# Designing a minibinder for the edge of NhaX

A lysine ends the target chain, offering a binder both a positive charge and exposed backbone at the tip of a strand. That strand, with a neighbouring helix and loops, forms our site on universal stress protein NhaX from Dialister micraerophilus. Every structure and every change in binding here is a computer prediction, not an experimental observation.

The target, possibly one domain of the protein: MIMEGGIQMLNYKNILVPYDGSDHARKALEHAIDLAQCSKECKMYIATIFSKAKALKHSEEKSVEELRQIAKDELEKAAAKVPETVKKETIFLEGEPRPELLMLAEEHNCDLIVMGSRGLGPIEGILMGSVSSYLVSHSKAQVYIIK

The starting minibinder, of 76 residues: SFTFIREVNNMKIRVVKDGEDIHIHIPKNFDELSAAERAKNGAVFEKLLKVVLGYDPTMSDEEFERQLQEVVDEAQ

Modelled complex:
């Protein structure tokens, strides 16, 4: 058995990665990939929850449809960063992040959620406090926040 | 690197800082907690996140630990 850089072997089975294309989400994705590579038989679920309500509040610069397409494109870019040796699935849903992410974690039996400290959806800079605390309170999954 | 490990209300908390990289890890025993305990733990977690988000590279590790410890102390 070989110790890999002082990291003990991990045993996460299903990792949920909320993703909105922000720098914080990209950093979280990189950490999740590392965790998945150190885990035996791990699958990653990279999920974008598009909020039409939030997009409508910001439609002055771009239409809701443009924002939706940007979010879909960012999700595909995220999937492309995952090494071929790591099983992955992308999920694009429209709705409220808190209940949708909880549902996904339960549906896919996720034992870990890796997310950025800021930003879900098309608006960067919004604090993730209510989403992450909701998941800490309601999900069986461990929660890992990357700043 | 700096590591802060505590247990509050049966929730283990691990905060790691390596340079400017900071992460919070909450290992959970969900099935051993009541709904009330889980809600309280969500509130504690939110306060920890605010400390982490307020981290400034000029802040010493001692001051960062002090702020994290205040959250733990208030929750006990």
């Amino acid at each position: 058995m070989i110790m890999e850089g002082g990291i003990q072997m991990l045993n996460y089975k299903n990792i949920l990665v909320p993703y909105d294309g922000s720098d914080h989400a990209r950093k979280a994705l990189e950490h999740a990939i590392d965790l998945a590579q150190c885990s035996k038989e791990c699958k990653m679920y990279i999920a974008t929850i598009f909020s039409k309500a939030k997009a409508l509040k910001h439609s002055e610069e771009k239409s809701v449809e443009e924002l939706r397409q940007i979010a879909k494109d960012e999700l595909e870019k995220a999937a492309a960063k995952v090494p071929e040796t790591v099983k992955k699935e992308t999920i694009f849903l429209e709705g409220e992040p808190r209940p949708e992410l909880l549902m996904l974690a339960e549906e896919h039996n996720c034992d870990l959620i890796v997310m950025g400290s800021r930003g879900l959806g098309p608006i960067e800079g919004i604090l993730m406090g209510s989403v992450s605390s909701y998941l800490v309170s309601h999900s069986k999954a461990q929660v890992y926040i990357i700043k | 690197s700096f590591t802060f490990i505590r247990e509050v209300n049966n929730m283990k908390i691990r905060v790691v800082k390596d340079g400017e990289d900071i992460h919070i890890h909450i290992p959970k025993n969900f099935d051993e907690l009541s709904a009330a305990e889980r809600a309280k733990n969500g509130a504690v977690f939110e306060k920890l996140l605010k400390v982490v988000l307020g981290y400034d590279p000029t802040m010493s590790d001692e001051e960062f630990e002090r702020q994290l410890q205040e959250v733990v102390d208030e929750a006990q």

Binder residues 21 to 26 run along the target's last strand, pairing with the backbone of Val143, Ile145 and Lys147. A binder loop reaches target Lys140, and binder Phe45 projects from a helix onto target Ser132, Ser133, Val136 and Ile145. We compare each mutant with the best design so far, called the reference. All edits are to the binder.

## 1. Ile24→Ala and Phe30→Tyr

This mutant is predicted to be tolerated, with no gain, so the reference stays. In the strand, Ala24 loses the backbone hydrogen bond to target Ile145. In the loop, Tyr30 leaves target His138 but still rests on Ser139 and Lys140, and bonds to the backbone of Val136. Loss and gain may cancel.

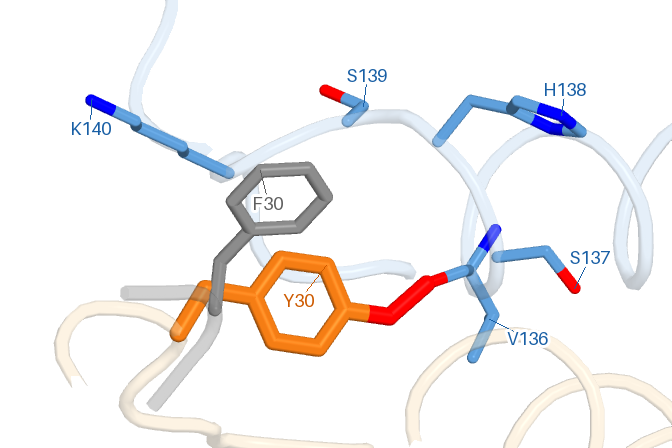
Phe30→Tyr beside target Val136 to Lys140, with the old side chain gray, the new one orange and target residues blue. Each close-up shows one of several predicted models, with close polar atoms joined by dashes; a bond that most other predictions lack is treated as absent in the text.

## 2. Ile26→Phe and Phe30→His

The pair comes out behind in the prediction. Phe26 keeps the backbone bond to target Val143 and adds packing on Val136, but the smaller, more polar His30 loses hold of target residues 138 to 140. Binder Lys28 also drops a hydrogen bond. Either edit could be responsible.

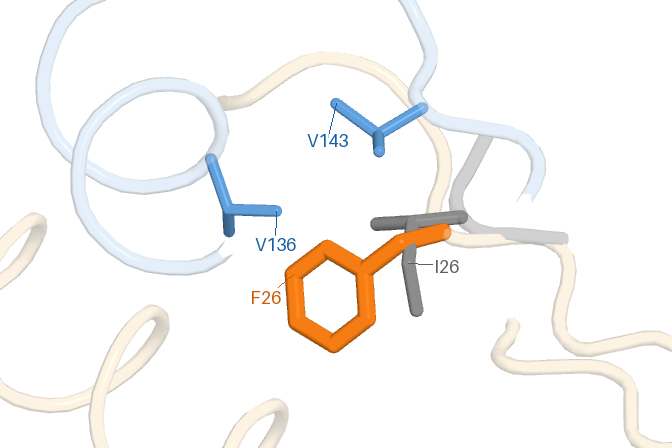
Ile26→Phe with target Val136 and Val143.

## 3. Lys28→Leu and Asp31→Gly

These loop edits are expected to reduce affinity sharply. Lys28 donates hydrogen bonds to the backbone of target Val136 and Ser139, which a leucine side chain cannot do. Gly31 gives up a faint contact with target Lys140 and may also loosen the loop.

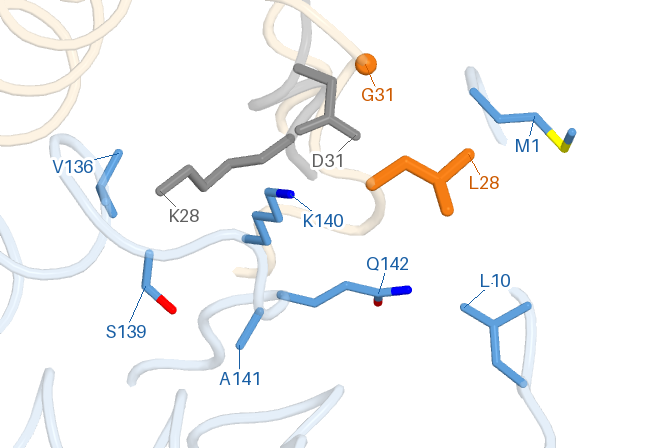
Lys28→Leu and Asp31→Gly near target Val136 and Ser139 to Gln142.

## 4. Ile22→Val and Asn41→Gly

The prediction puts this mutant behind. Val22 preserves both the packing and the backbone bond with target Lys147, and position 41 only brushes target Val136 before and after. The contacts leave the decline unexplained, though glycine often destabilizes a helix like this one.

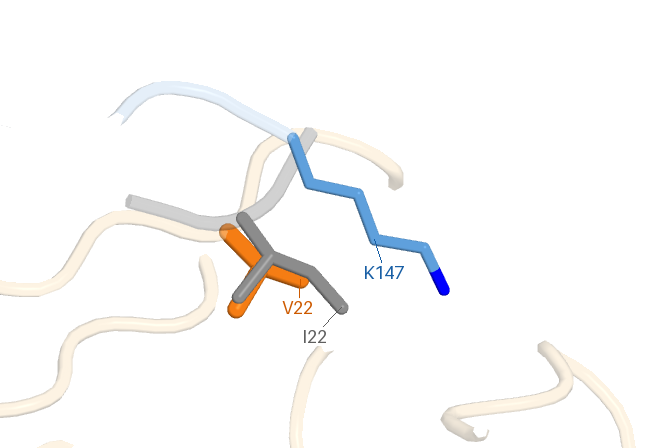
Ile22→Val with target Lys147.

## 5. Asp31→Tyr and Phe45→His

Together these are predicted to be very damaging. His45 keeps the four packing partners of phenylalanine and adds a hydrogen bond to target Ser132, while Tyr31 finds no lasting contact. This mutant and mutant 3 both remove Asp31, which hints that the acid near target Lys140 matters, though neither isolates it.

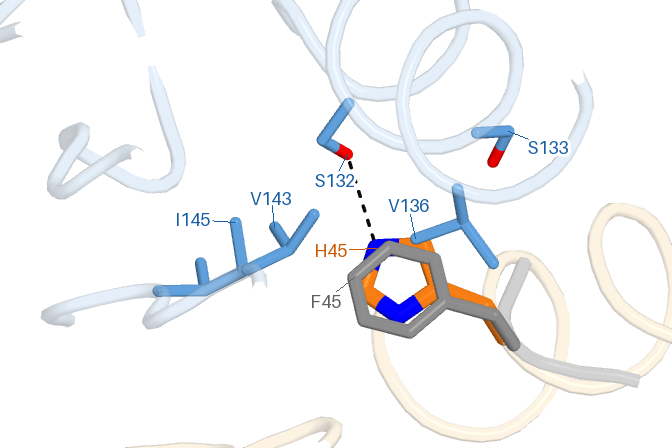
Phe45→His among target Ser132, Ser133, Val136 and Ile145.

## 6. Ile26→Thr

This single edit is expected to enhance affinity, and it enters the reference. Where isoleucine makes a backbone bond to target Val143, threonine bonds to the backbone of Lys140 and Ala141 and leans on Lys140. Binder Asp31 also gains a salt bridge to that lysine. A small side chain with a hydroxyl seems to suit this exposed backbone, perhaps helping the loop settle.

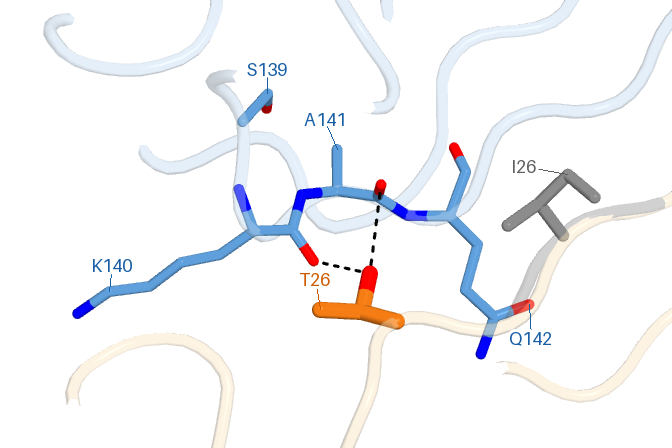
Ile26→Thr near target Ser139 to Gln142, with the old binder laid onto the new pose.

## 7. Leu53→Met

A large loss of affinity is predicted for this helix edit. Leucine only grazes target Ser117, Arg118 and Lys147, whereas methionine presses on the first two. The added contact does not account for the loss, but a long, flexible, nonpolar chain may be a poor match for this positively charged corner.

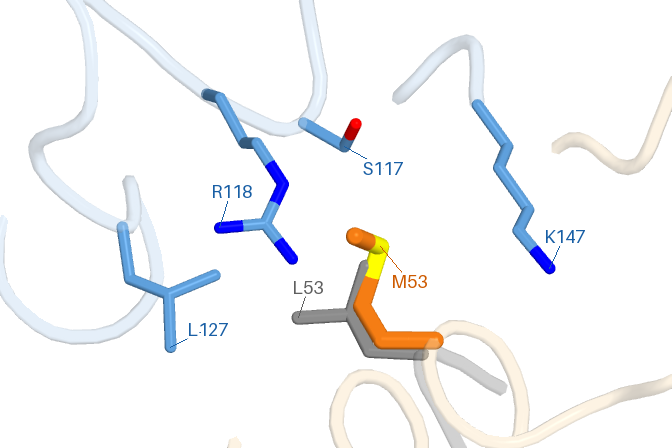
Leu53→Met among target Ser117, Arg118, Leu127 and Lys147.

## 8. Met11→Phe and Arg38→Gln

This mutant falls far behind in the prediction. Phe11, on the binder's second strand, turns a light touch on target Val136 into packing. Gln38, in the helix, still lies against target Ser137 but lacks the hydrogen bond made by the backbone of Arg38. That loss, or crowding by the new ring, could contribute.

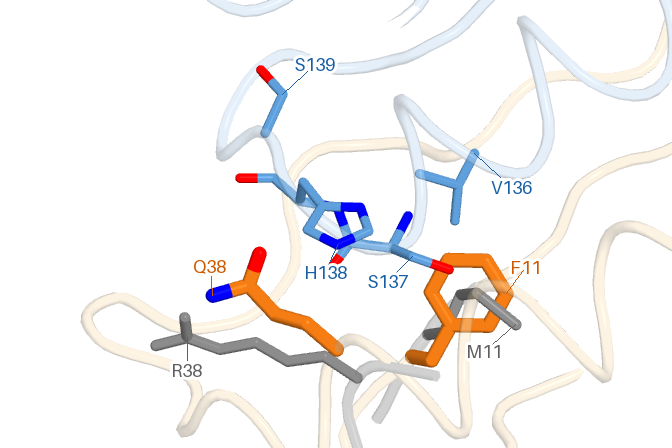
Arg38→Gln and Met11→Phe with target Val136 to Ser139.

## 9. Ala39→Ile and Val52→Leu

Enlarging these two helix residues is predicted to be severely damaging. Ile39 merely skims target Ser137 and His138, while Leu52 keeps the backbone bond to target Lys147 and adds packing there. The contacts offer no clear cause.

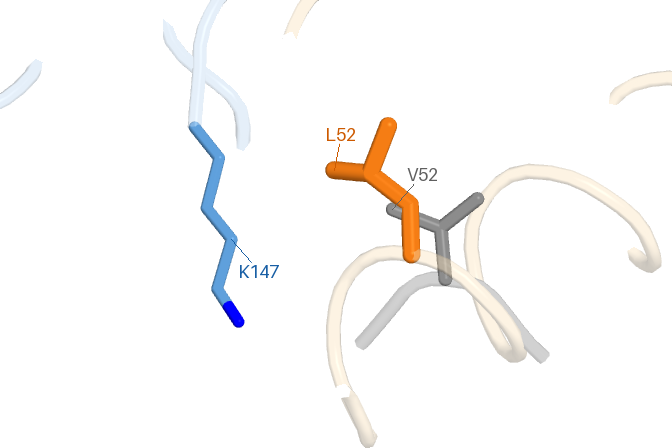
Val52→Leu with target Lys147.

## 10. Phe45→Leu and Tyr55→Glu

We expect a steep drop in affinity from this pair. Leu45 retains three packing partners but loses target Ser133. In the loop after the helix, Glu55 trades a backbone bond to target Lys147 for a salt bridge. The new charge pair apparently cannot make up for losing the rings, though we cannot say which matters more.

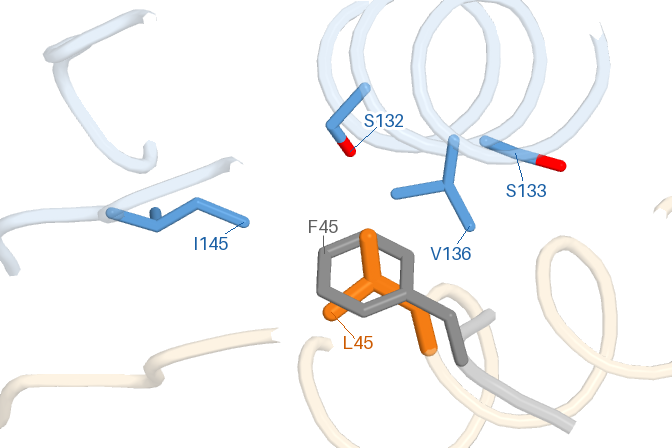
Phe45→Leu among target Ser132, Ser133, Val136 and Ile145.

## 11. Ile24→Leu and Phe45→His

The mutant comes out ahead in the prediction, and both edits join Thr26 in the reference. Ile24, now packed on target Val136 and paired with Val143, gives way to a leucine that pairs with Ile145. His45 leaves Ile145 but hydrogen-bonds to target Ser132, a sensible fit for a polar ring on a patch of serines and valine.

His45 also appears in mutant 5, with a different companion edit and without Thr26. Its value may depend on context, or Tyr31 may explain that earlier result.

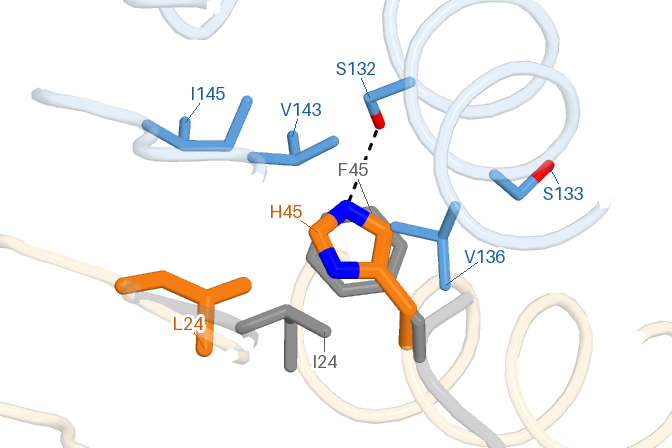
Phe45→His and Ile24→Leu with target Ser132, Ser133, Val136, Val143 and Ile145.

## 12. Phe30→Ala

Removing this ring is predicted to be tolerated, and the reference is unchanged. Alanine abandons all packing on target Ser137 to Lys140, and binder Lys28 loses its hydrogen bonds. Binder Asn29 and Arg38, however, gain bonds to the target backbone, so the loop seems able to compensate.

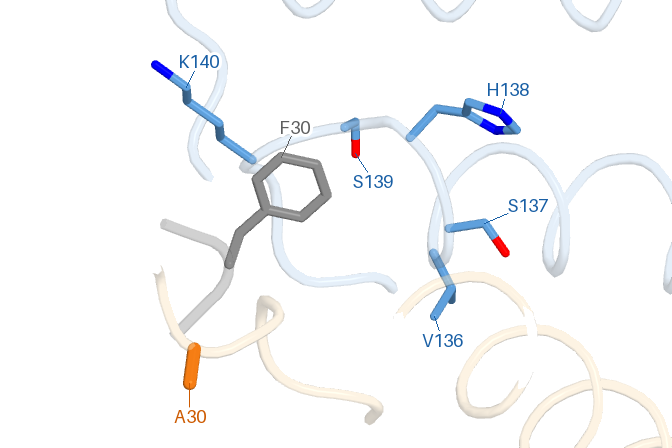
Phe30→Ala beside target Val136 to Lys140.

## 13. Lys28→Tyr and Leu53→Asp

These edits are predicted to be advantageous, and both are carried forward. Lys28 bonds to the backbone of target Ser139 and Ala141, whereas Tyr28 bonds to that of Val136 and also packs on it. Unlike leucine, tyrosine keeps a hydrogen-bond donor here.

Asp53 replaces glancing contacts with a salt bridge to target Arg118, packing on Leu127 and a backbone bond to Lys147. An acid plausibly suits this basic corner, but the two edits share the credit.

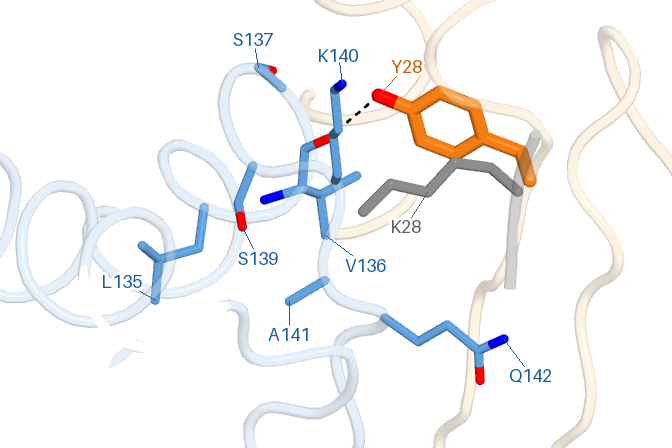
Lys28→Tyr with target Leu135 to Ser137 and Ser139 to Gln142.

## 14. Lys17→Leu and Glu46→Gln

The prediction is essentially unchanged, so we keep the reference. Position 17 has no stable target contact with either residue. Gln46, like glutamate, packs on target Gly129 and Ser133 and hydrogen-bonds to the serine, suggesting that this helix position needs no charge.

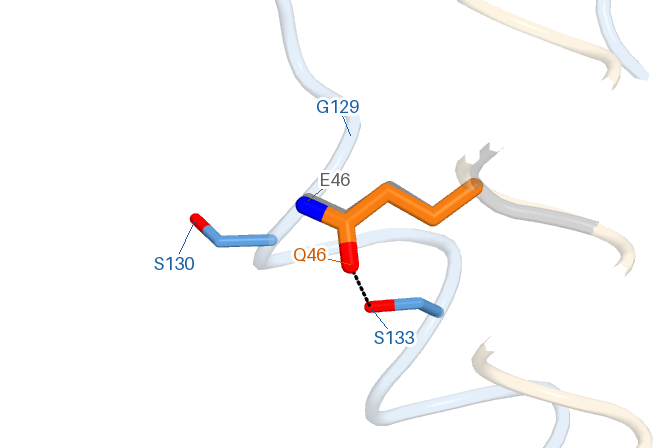
Glu46→Gln with target Gly129, Ser130 and Ser133.

## 15. Thr26→Val and Asp53→Trp

This combination is expected to reduce affinity. Val26 has threonine's shape without its hydroxyl; it packs on target Val136 but loses the backbone bond that Thr26 makes to Val143 in the reference. Trp53 spreads over target Ser117, Arg118 and Met128 at the cost of the salt bridge. Extra packing seems a poor trade for these polar interactions.

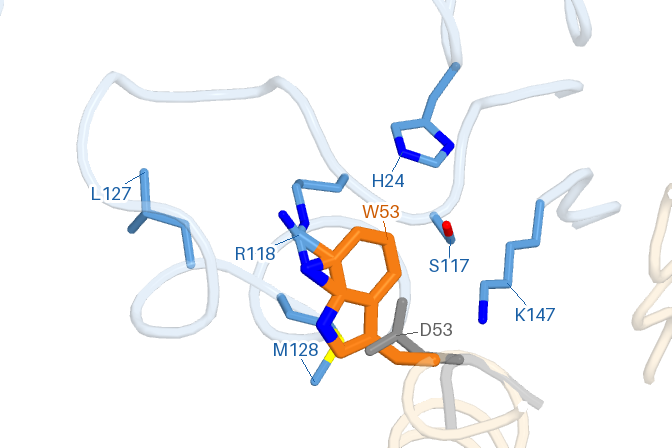
Asp53→Trp near target Ser117, Arg118, Leu127, Met128 and Lys147.

## 16. Asp21→Ser

Serine is predicted to make little difference, and it is not adopted. Asp21, at the start of the pairing strand, forms a salt bridge with target Lys27 and a hydrogen bond with His31. Ser21 makes neither, so these peripheral bonds may contribute little.

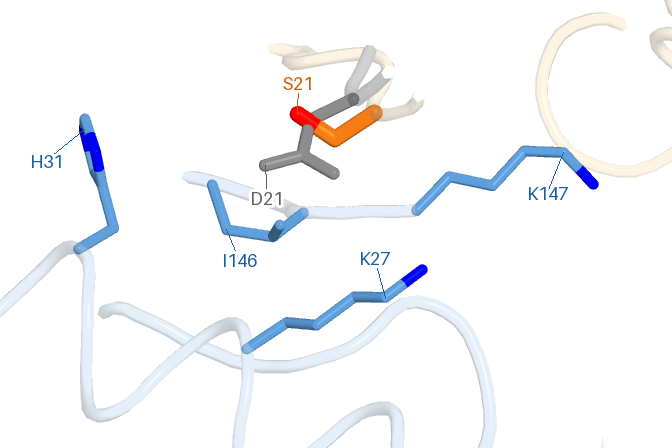
Asp21→Ser with target Lys27, His31, Ile146 and Lys147.

## What this target wants

The best design overall is mutant 13, carrying Ile24→Leu, Ile26→Thr, Lys28→Tyr, Phe45→His and Leu53→Asp. It comes out far ahead of the start in the prediction, with a confidently modelled interface.

Its sequence: SFTFIREVNNMKIRVVKDGEDIHLHTPYNFDELSAAERAKNGAVHEKLLKVVDGYDPTMSDEEFERQLQEVVDEAQ

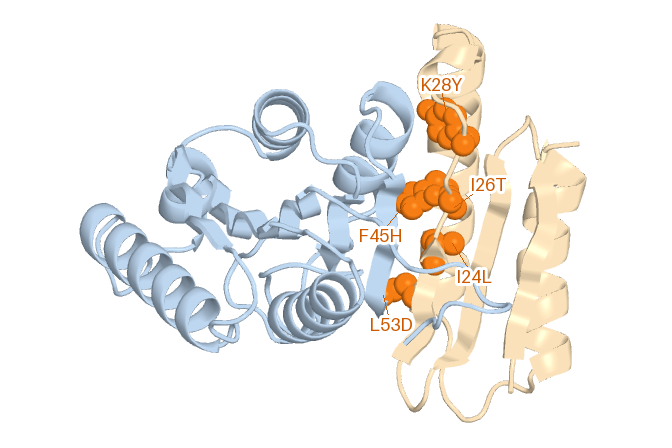
The final complex, with the target pale blue, the binder pale orange and side chains that differ from the start as orange spheres.

The predictions favor a binder strand whose positions 22, 24 and 26 pair with target Lys147, Ile145 and Val143, with hydrophobic side chains at 22 and 24 and the histidines at 23 and 25 bonding to target Tyr144 and Gln142. In the loop, they favor a small polar residue at 26, the only gain isolated by a single edit, along with a hydrogen-bond donor at 28 and an acid at 31 facing target Lys140.

Along the helix, they favor keeping Arg38 against target Ser137, a ring at 45 that can bond to target Ser132, and an acid at 53 facing target Arg118. Binder positions 21, 30 and 46 appear more forgiving.

The clearest thing to avoid is methionine at 53. Evidence from paired edits also cautions against removing Asp31, putting glycine in the helix, and adding nonpolar bulk at 11, 39, 52 or 53. Across this site, the predictions favor matching the target's backbone, serines and charges over simply covering more surface.